A small helical binder faced a mixed chemical problem on the putative DUF167 domain protein from Erysiphaceae. The site combined aromatic and aliphatic side chains with lysines, acidic groups and exposed loop backbone. Covering such a surface means shielding its nonpolar parts from water while finding partners for any polar groups buried along the way.

The target sequence was: MVTSPKALRYVATSNKRGFVGCIYLNCYIKTGVSAARHGILSVMTSHVSIGVSAKPRHNQANKAVGEIISQSLSWPRSDVEIIKGHKSQLKTVAIKGVVINGEEDEYLAKIRSKLEQNSIL

The starting design, a 66-residue minibinder, was: DPEEELVEELAETIFAMIEEARAGRGGREFKEFNANLIERRARSLSPENRRYLERLLRELRRAIRQ

Folding the sequences together gives this model.
Amino acid sequence: MVTSPKALRYVATSNKRGFVGCIYLNCYIKTGVSAARHGILSVMTSHVSIGVSAKPRHNQANKAVGEIISQSLSWPRSDVEIIKGHKSQLKTVAIKGVVINGEEDEYLAKIRSKLEQNSIL
Amino acid sequence: DPEEELVEELAETIFAMIEEARAGRGGREFKEFNANLIERRARSLSPENRRYLERLLRELRRAIRQ
């Protein structure tokens, strides 16, 4: 089975200040959806599907994606950043300020569960 | 001395979480979740080490909630 790096993965970013790292989300963005489908559509094995209503320009879509993830996880907006795919439907979102030492799978499962709880489909 | 090594690692993790919480970084719910995981791991330690980590965890929870 492809355990793609998948919808979620943990990346330690710091040999600098202890155990601070990021969770990277692989996201697929569907633009132009109805208002009722604005938000997390589903959490798949390989990606998080996100709907963005209206026909936003690229920067408006990126802003909406960050806001959706921040709100879904109750995570500070400044700690949610698109790091790849700014002009693509396939985006990588980094969730910063994560501190883990052991139990990474349990932490990732908690994040996944929270995204699923807030998905609209 | 494996217990003392684990206590040191957990204490360092708690200090890092306190720093992030005071800076307003990261998700509060997820810091609470992680604090609970550490508390669970501390239950099997000697009473002295458990009490030490529990004191650090109280400081962490105070930082998360403020």

All structures and effects here were computed, with each outcome decided by a predicted interface rather than an assay. Every mutant was built on and compared with the reference, meaning the best design up to that point.

The first mutation, E20L, replaced a glutamate in the binder's first helix that only grazed the target's Val20, Gly97 and Val99. Were the binder to take it on, the predicted result would be a large improvement in binding. Leu20 settled against the target's Gly97, while binder Glu9 gained contacts with target Phe19 and Asn101. Leucine probably suited this nonpolar patch better than a carboxylate, which is costly to strip of water. The mutant became the reference.

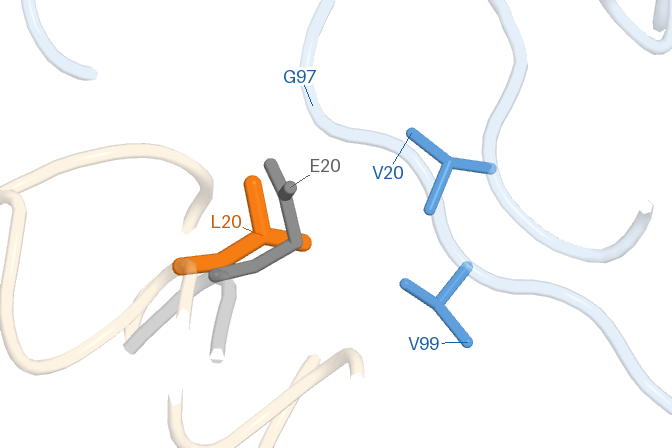
E20L is shown with the old side chain in gray, the new one in orange, and target Val20, Gly97 and Val99 in blue. Dashes in these pictures mark polar contacts in a single prediction; only those that persist from model to model count as bonds in the text.

L10Y/E12D/T13F also altered the first helix, where Leu10 brushed target Asn101, Glu12 brushed target Arg17 and Phe19, and Thr13 hydrogen-bonded to target Asn101. The modelled interaction lost a great deal of strength against the reference. Tyr10 found no lasting contact, and Asp12 rested on target Phe19. Phe13 spread across the target's Phe19, Val99, Ile100 and Asn101 but could not supply the hydrogen bond. That trade may have been costly, although the three mutations could not be separated here.

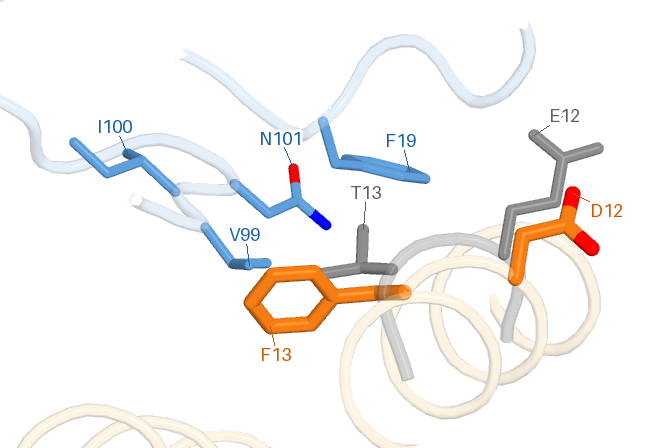
T13F and E12D are shown with target Phe19, Val99, Ile100 and Asn101.

G26I/G27S/R28K changed the binder's loop and the start of its second helix. Gly26 made a backbone hydrogen bond to target Asp79, Gly27 skimmed target Ser74, Trp75 and Pro76, and Arg28 just reached the same serine. For this mutant, predicted binding was far lower. Ser27 leaned on target Ser74, but Lys28 had no stable partner and Ile26 lost the bond to Asp79. Glycine allows backbone shapes that other residues resist, so replacing two of them may have distorted the turn.

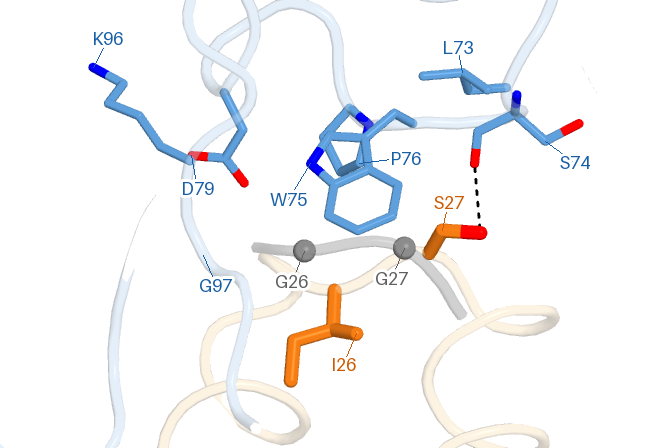
G26I and G27S are shown near target Ser74, Trp75, Pro76, Asp79 and Gly97.

L20F/F30M/F33M exchanged three hydrophobic residues. Leu20 lay against target Gly97. In the second helix, Phe30 sat among the target's Trp75, Tyr107, Lys110 and Ile111, and Phe33 covered its Glu106, Tyr107 and Lys110. With these mutations, the binder was predicted to hold the target less firmly. Phe20 added target Val20 and Val99, Met30 kept the old neighbours, and Met33 retained only Lys110. Flexible methionines may have filled the space less well than rigid rings, but this mutant alone could not assign the blame.

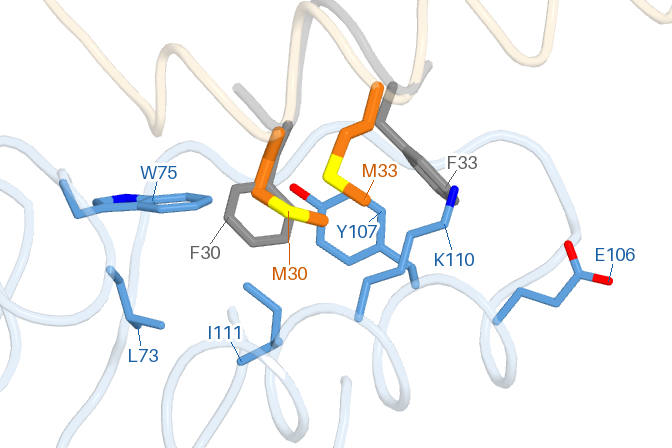
F30M and F33M are shown with target Trp75, Glu106, Tyr107, Lys110 and Ile111.

R41Y replaced a second-helix arginine in light contact with target Asn101 and Gly102. Against the target, this mutant was predicted to perform worse than the reference. Tyr41 hydrogen-bonded to target Glu103, while binder Glu9 let go of target Asn101. The contacts offered no clear explanation, though a flexible positive side chain may have been better suited to this acidic neighbourhood.

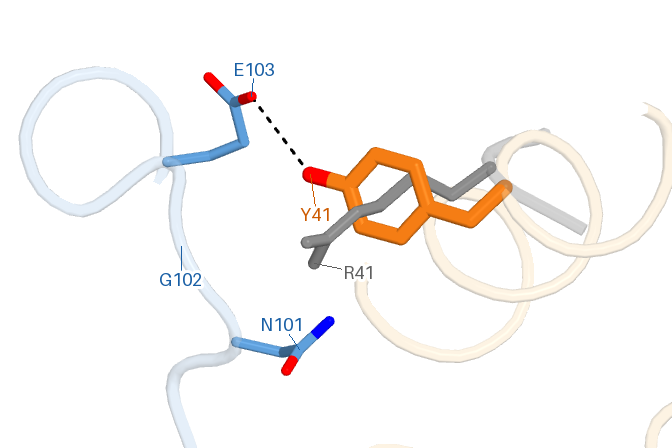
R41Y is shown with target Asn101, Gly102 and Glu103.

F30V put valine in place of the ring lying among target Trp75, Tyr107, Lys110 and Ile111. So altered, the binder was expected to bind far less readily. Val30 still reached Trp75 and Tyr107 on the target, but neither Lys110 nor Ile111. The short side chain probably left this pocket partly empty, and valine is also a relatively poor helix former.

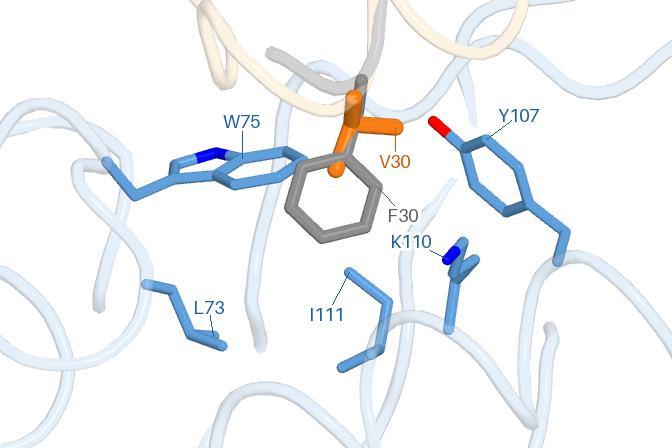
F30V is shown with target Leu73, Trp75, Tyr107, Lys110 and Ile111.

T13S removed a methyl group from the threonine that both touched and hydrogen-bonded to target Asn101. Were the binder to adopt it, the predicted result would be essentially no change in binding. Ser13 gave up the close packing but kept the hydrogen bond, suggesting that the hydroxyl mattered more than the methyl. The reference retained threonine.

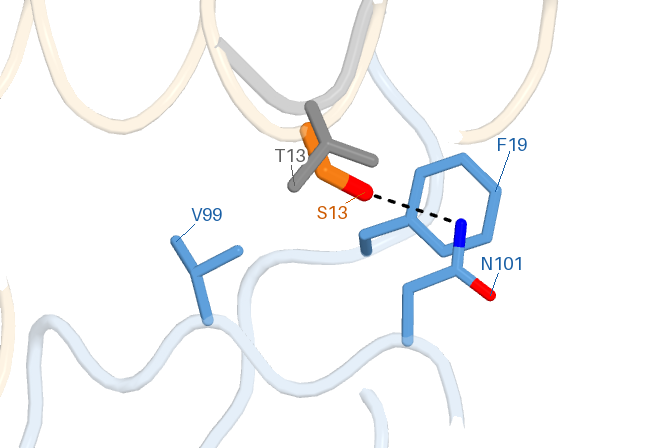
T13S is shown with target Phe19, Val99 and Asn101.

L20F was then made alone, at the leucine resting on target Gly97. The computed interaction kept about the strength of the reference, so leucine stayed. Phe20 covered target Val20 and Val99 as well as Gly97, showing that a wider footprint need not bring a gain. Either hydrophobic residue seemed adequate, which pointed to the methionines as the likelier cause of the loss with L20F/F30M/F33M.

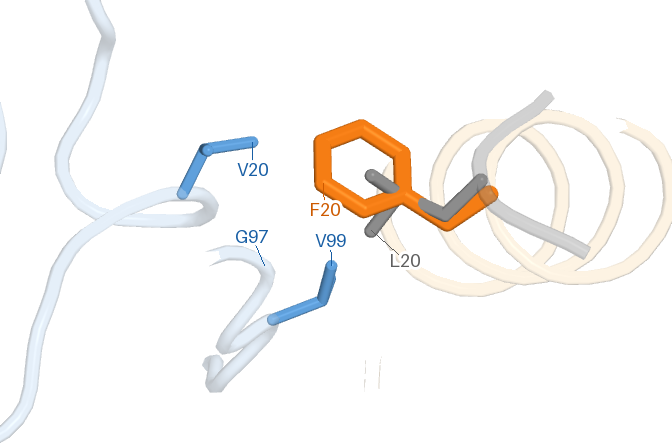
L20F is shown with target Val20, Gly97 and Val99.

E12D shortened the first-helix glutamate that lightly touched target Arg17 and Phe19. For this mutant, predicted binding was steady, and the reference stood. Asp12 made the same glancing contacts. With the charge preserved and little surface involved, side-chain length probably counted for little.

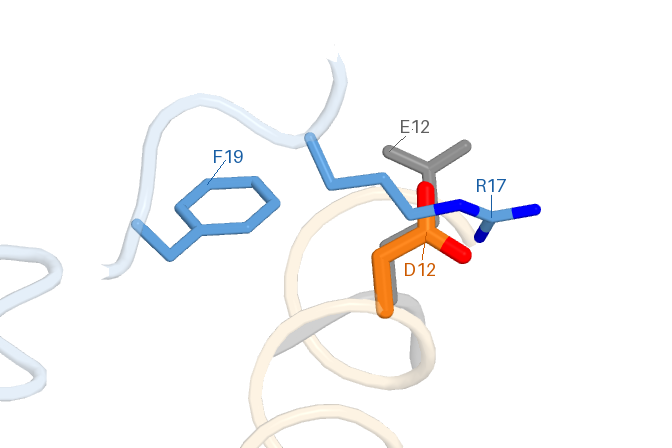
E12D is shown with target Arg17 and Phe19.

L6E/E9S/N36D involved both helices. Leu6 and Asn36 had no consistent contact with the target, whereas Glu9 lay against its Phe19 and Asn101 and hydrogen-bonded to the latter. With these mutations, the binder held the target more firmly in the prediction. Ser9 bonded to target Asn101 through both backbone and side chain, while Glu6 and Asp36 remained out of contact. A compact serine may have fitted this loop more neatly, but indirect effects of the other mutations could not be excluded. All three entered the reference.

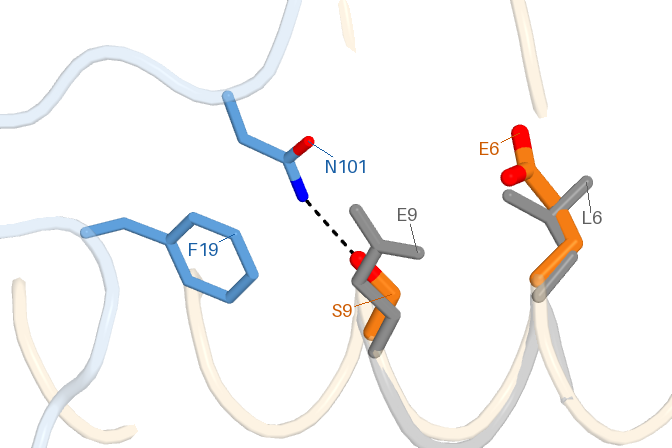
E9S and L6E are shown with target Phe19 and Asn101.

In L10Q/E12D/G26H, the outgoing Leu10 grazed target Asn101, Glu12 now rested on target Phe19, and Gly26 bonded through its backbone to target Asp79. The mutant's predicted performance was far worse than that of the reference. Yet Gln10 hydrogen-bonded to the backbone of target Asn101, Asp12 kept its contact, and His26 bonded to target Trp75 and Asp79. Meanwhile, the glycine's backbone bond disappeared, binder Arg25 lost its packing against Asp79, and binder Phe30 drew away from target Tyr107. The new bonds may have come at the price of shifting the binder, though no single mutation was isolated.

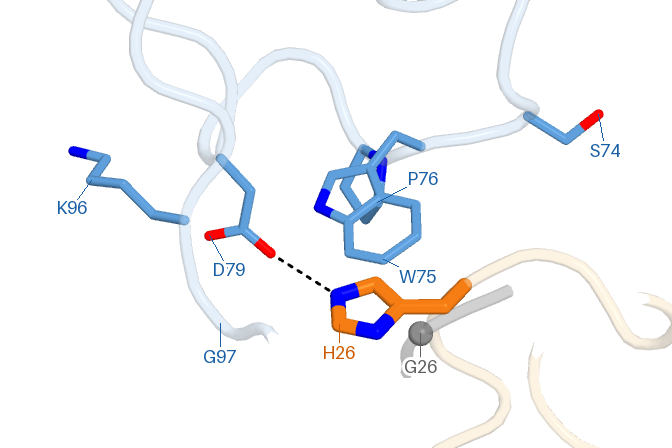
G26H is shown near target Trp75, Pro76, Asp79 and Gly97, with the old binder laid onto the new pose.

F33Y added a hydroxyl to the second-helix ring covering target Glu106, Tyr107 and Lys110. Carrying this mutation, the binder was predicted to bind more readily. Tyr33 stayed against the target's Tyr107 and Lys110 but no longer its Glu106, and binder Leu37 lost contact with target Glu103. No new hydrogen bond appeared, so the contacts did not explain the gain. A more polar ring may simply have suited the charged surroundings. This mutant became the reference.

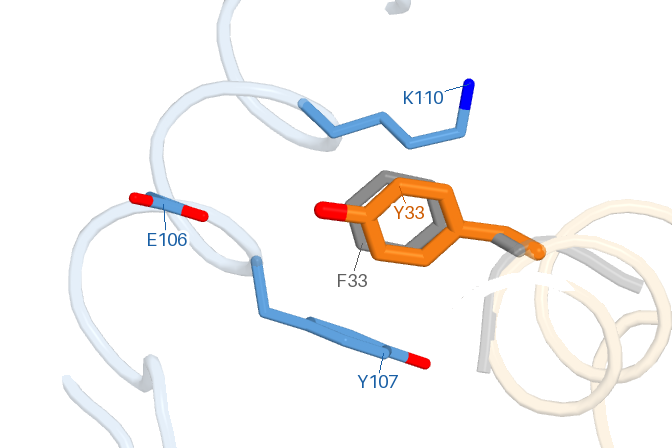
F33Y is shown with target Glu106, Tyr107 and Lys110.

T13M placed methionine where threonine hydrogen-bonded to target Asn101. Were the binder to take it on, a large loss of binding would be expected. Met13 touched target Phe19 and Asn101 without that bond, and binder Ser9 and Arg41 each lost a hydrogen bond to Asn101 too. As with phenylalanine earlier, a larger side chain lacking a hydroxyl seemed to disturb the polar contacts around this asparagine.

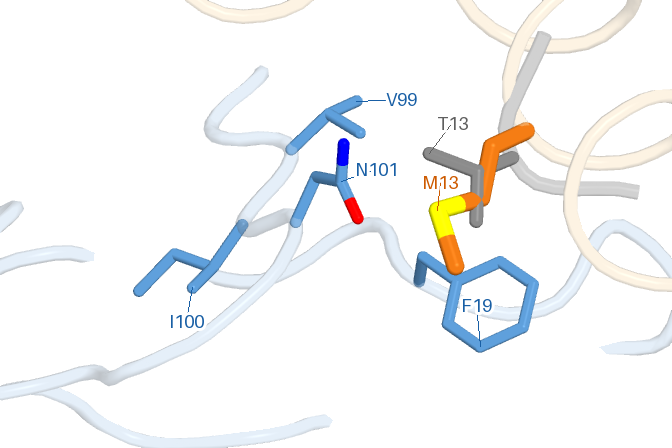
T13M is shown with target Phe19, Val99, Ile100 and Asn101.

F30Y added a hydroxyl to the ring surrounded by target Trp75, Tyr107, Lys110 and Ile111. The modelled interaction lost strength against the reference. Tyr30 had the same neighbours, leaving no obvious cause in the contacts. Its hydroxyl may have been buried without a partner, which would explain why a substitution favored at binder position 33 was unwelcome one helical turn away.

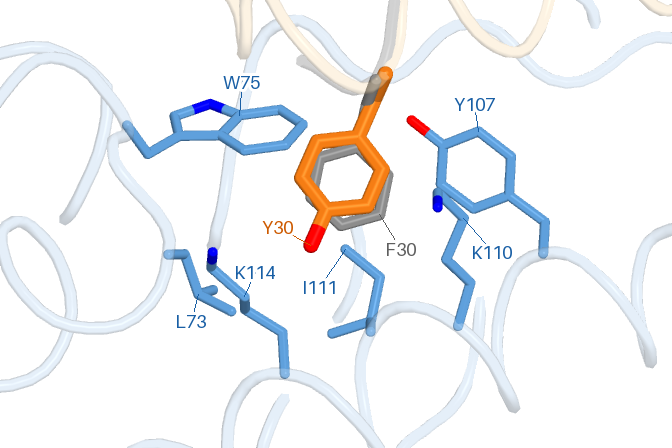
F30Y is shown with target Leu73, Trp75, Tyr107, Lys110, Ile111 and Lys114.

E29I replaced the second-helix glutamate that formed salt bridges with target Lys110 and Lys114. For this mutant, computed binding was far lower. The binder could not be placed reliably on the target, so no contacts could be assigned to Ile29. Losing the negative charge opposite the lysines was a plausible cause, although only this one replacement was tried.

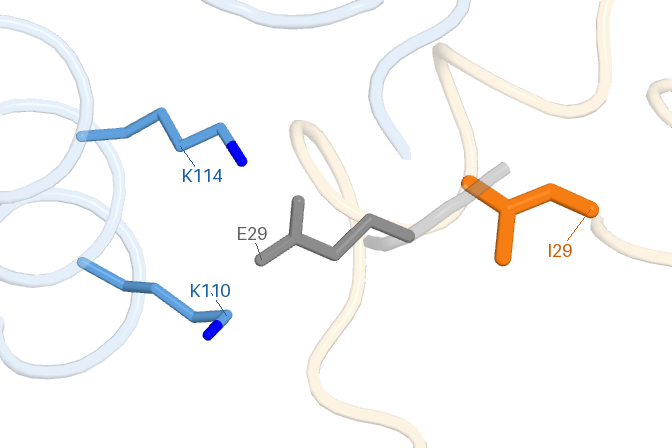
E29I is shown with target Lys110 and Lys114, the mutant being laid onto the earlier design's pose.

G26N changed only the loop glycine whose backbone bonded to target Asp79. With it, the binder was predicted to hold the target much less firmly. Asn26 rested on target Trp75, the backbone bond was gone, and binder Leu20 left target Gly97. New contacts from the second helix evidently did not compensate. The same two losses had accompanied isoleucine and histidine at this position, suggesting that the loop needed glycine to sit closely against the target.

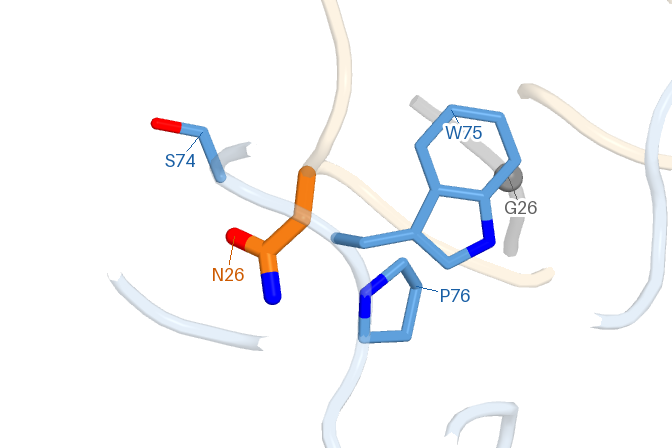
G26N is shown near target Ser74, Trp75 and Pro76, with the old binder laid onto the new pose.

E12D was tried again on the newer reference, in which Glu12 lay against target Phe19. The mutant was predicted to perform on par with the reference and was not kept. Asp12 preserved that contact and added a salt bridge with target Arg17. Salt bridges at the edge of an interface compete with water, which may be why this one brought no clear benefit.

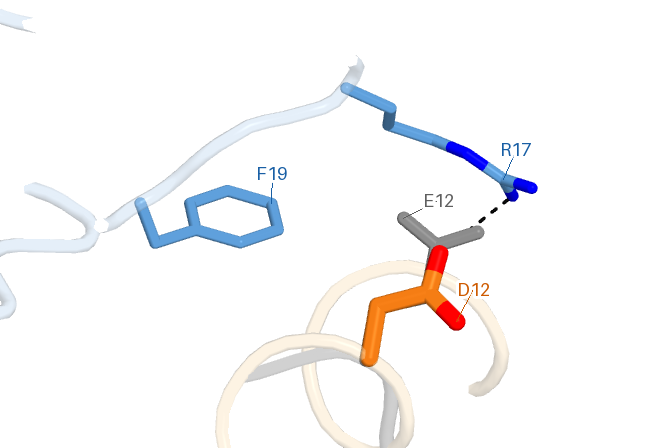
E12D is shown beside target Arg17 and Phe19.

The best design overall carried L6E/E9S/E20L/F33Y/N36D. It was predicted to bind far better than the starting design, and its interface was modelled with confidence.

Its sequence was: DPEEEEVESLAETIFAMIELARAGRGGREFKEYNADLIERRARSLSPENRRYLERLLRELRRAIRQ

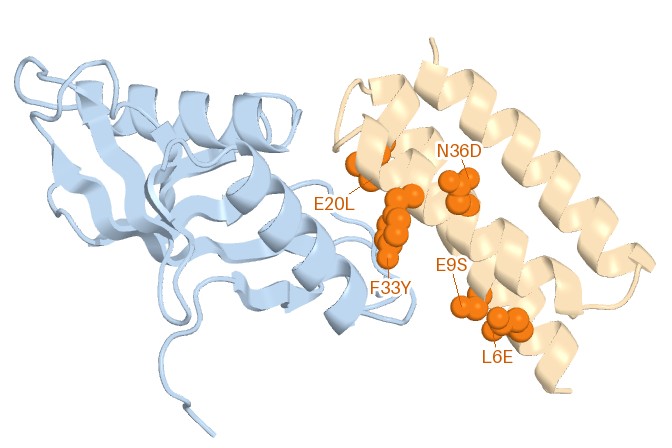
The final complex is shown with the target in pale blue, the binder in pale orange, and the side chains that differ from the start as orange spheres.

Taken together, the predictions favored a hydrophobic centre with well-placed polar groups around it. Binder position 30 did best with phenylalanine against target Trp75, Tyr107, Lys110 and Ile111, while position 33 preferred tyrosine. Position 20 called for a nonpolar residue, leucine or phenylalanine, beside target Gly97. Around these, the favored binder kept Glu29 opposite target Lys110 and Lys114, and Gly26 in the loop beside target Asp79. At target Asn101, it offered a small hydroxyl-bearing residue at position 13, together with Arg41 and Ser9, the last supported only as part of a triple mutant. Position 12 accepted either acidic residue.

The predictions argued against giving binder position 26 a side chain, placing nonpolar bulk at 13, replacing the charge at 29 or 41, and shrinking or hydroxylating the ring at 30. Extra contacts alone were a poor guide, particularly when they displaced existing hydrogen bonds to the target's loops.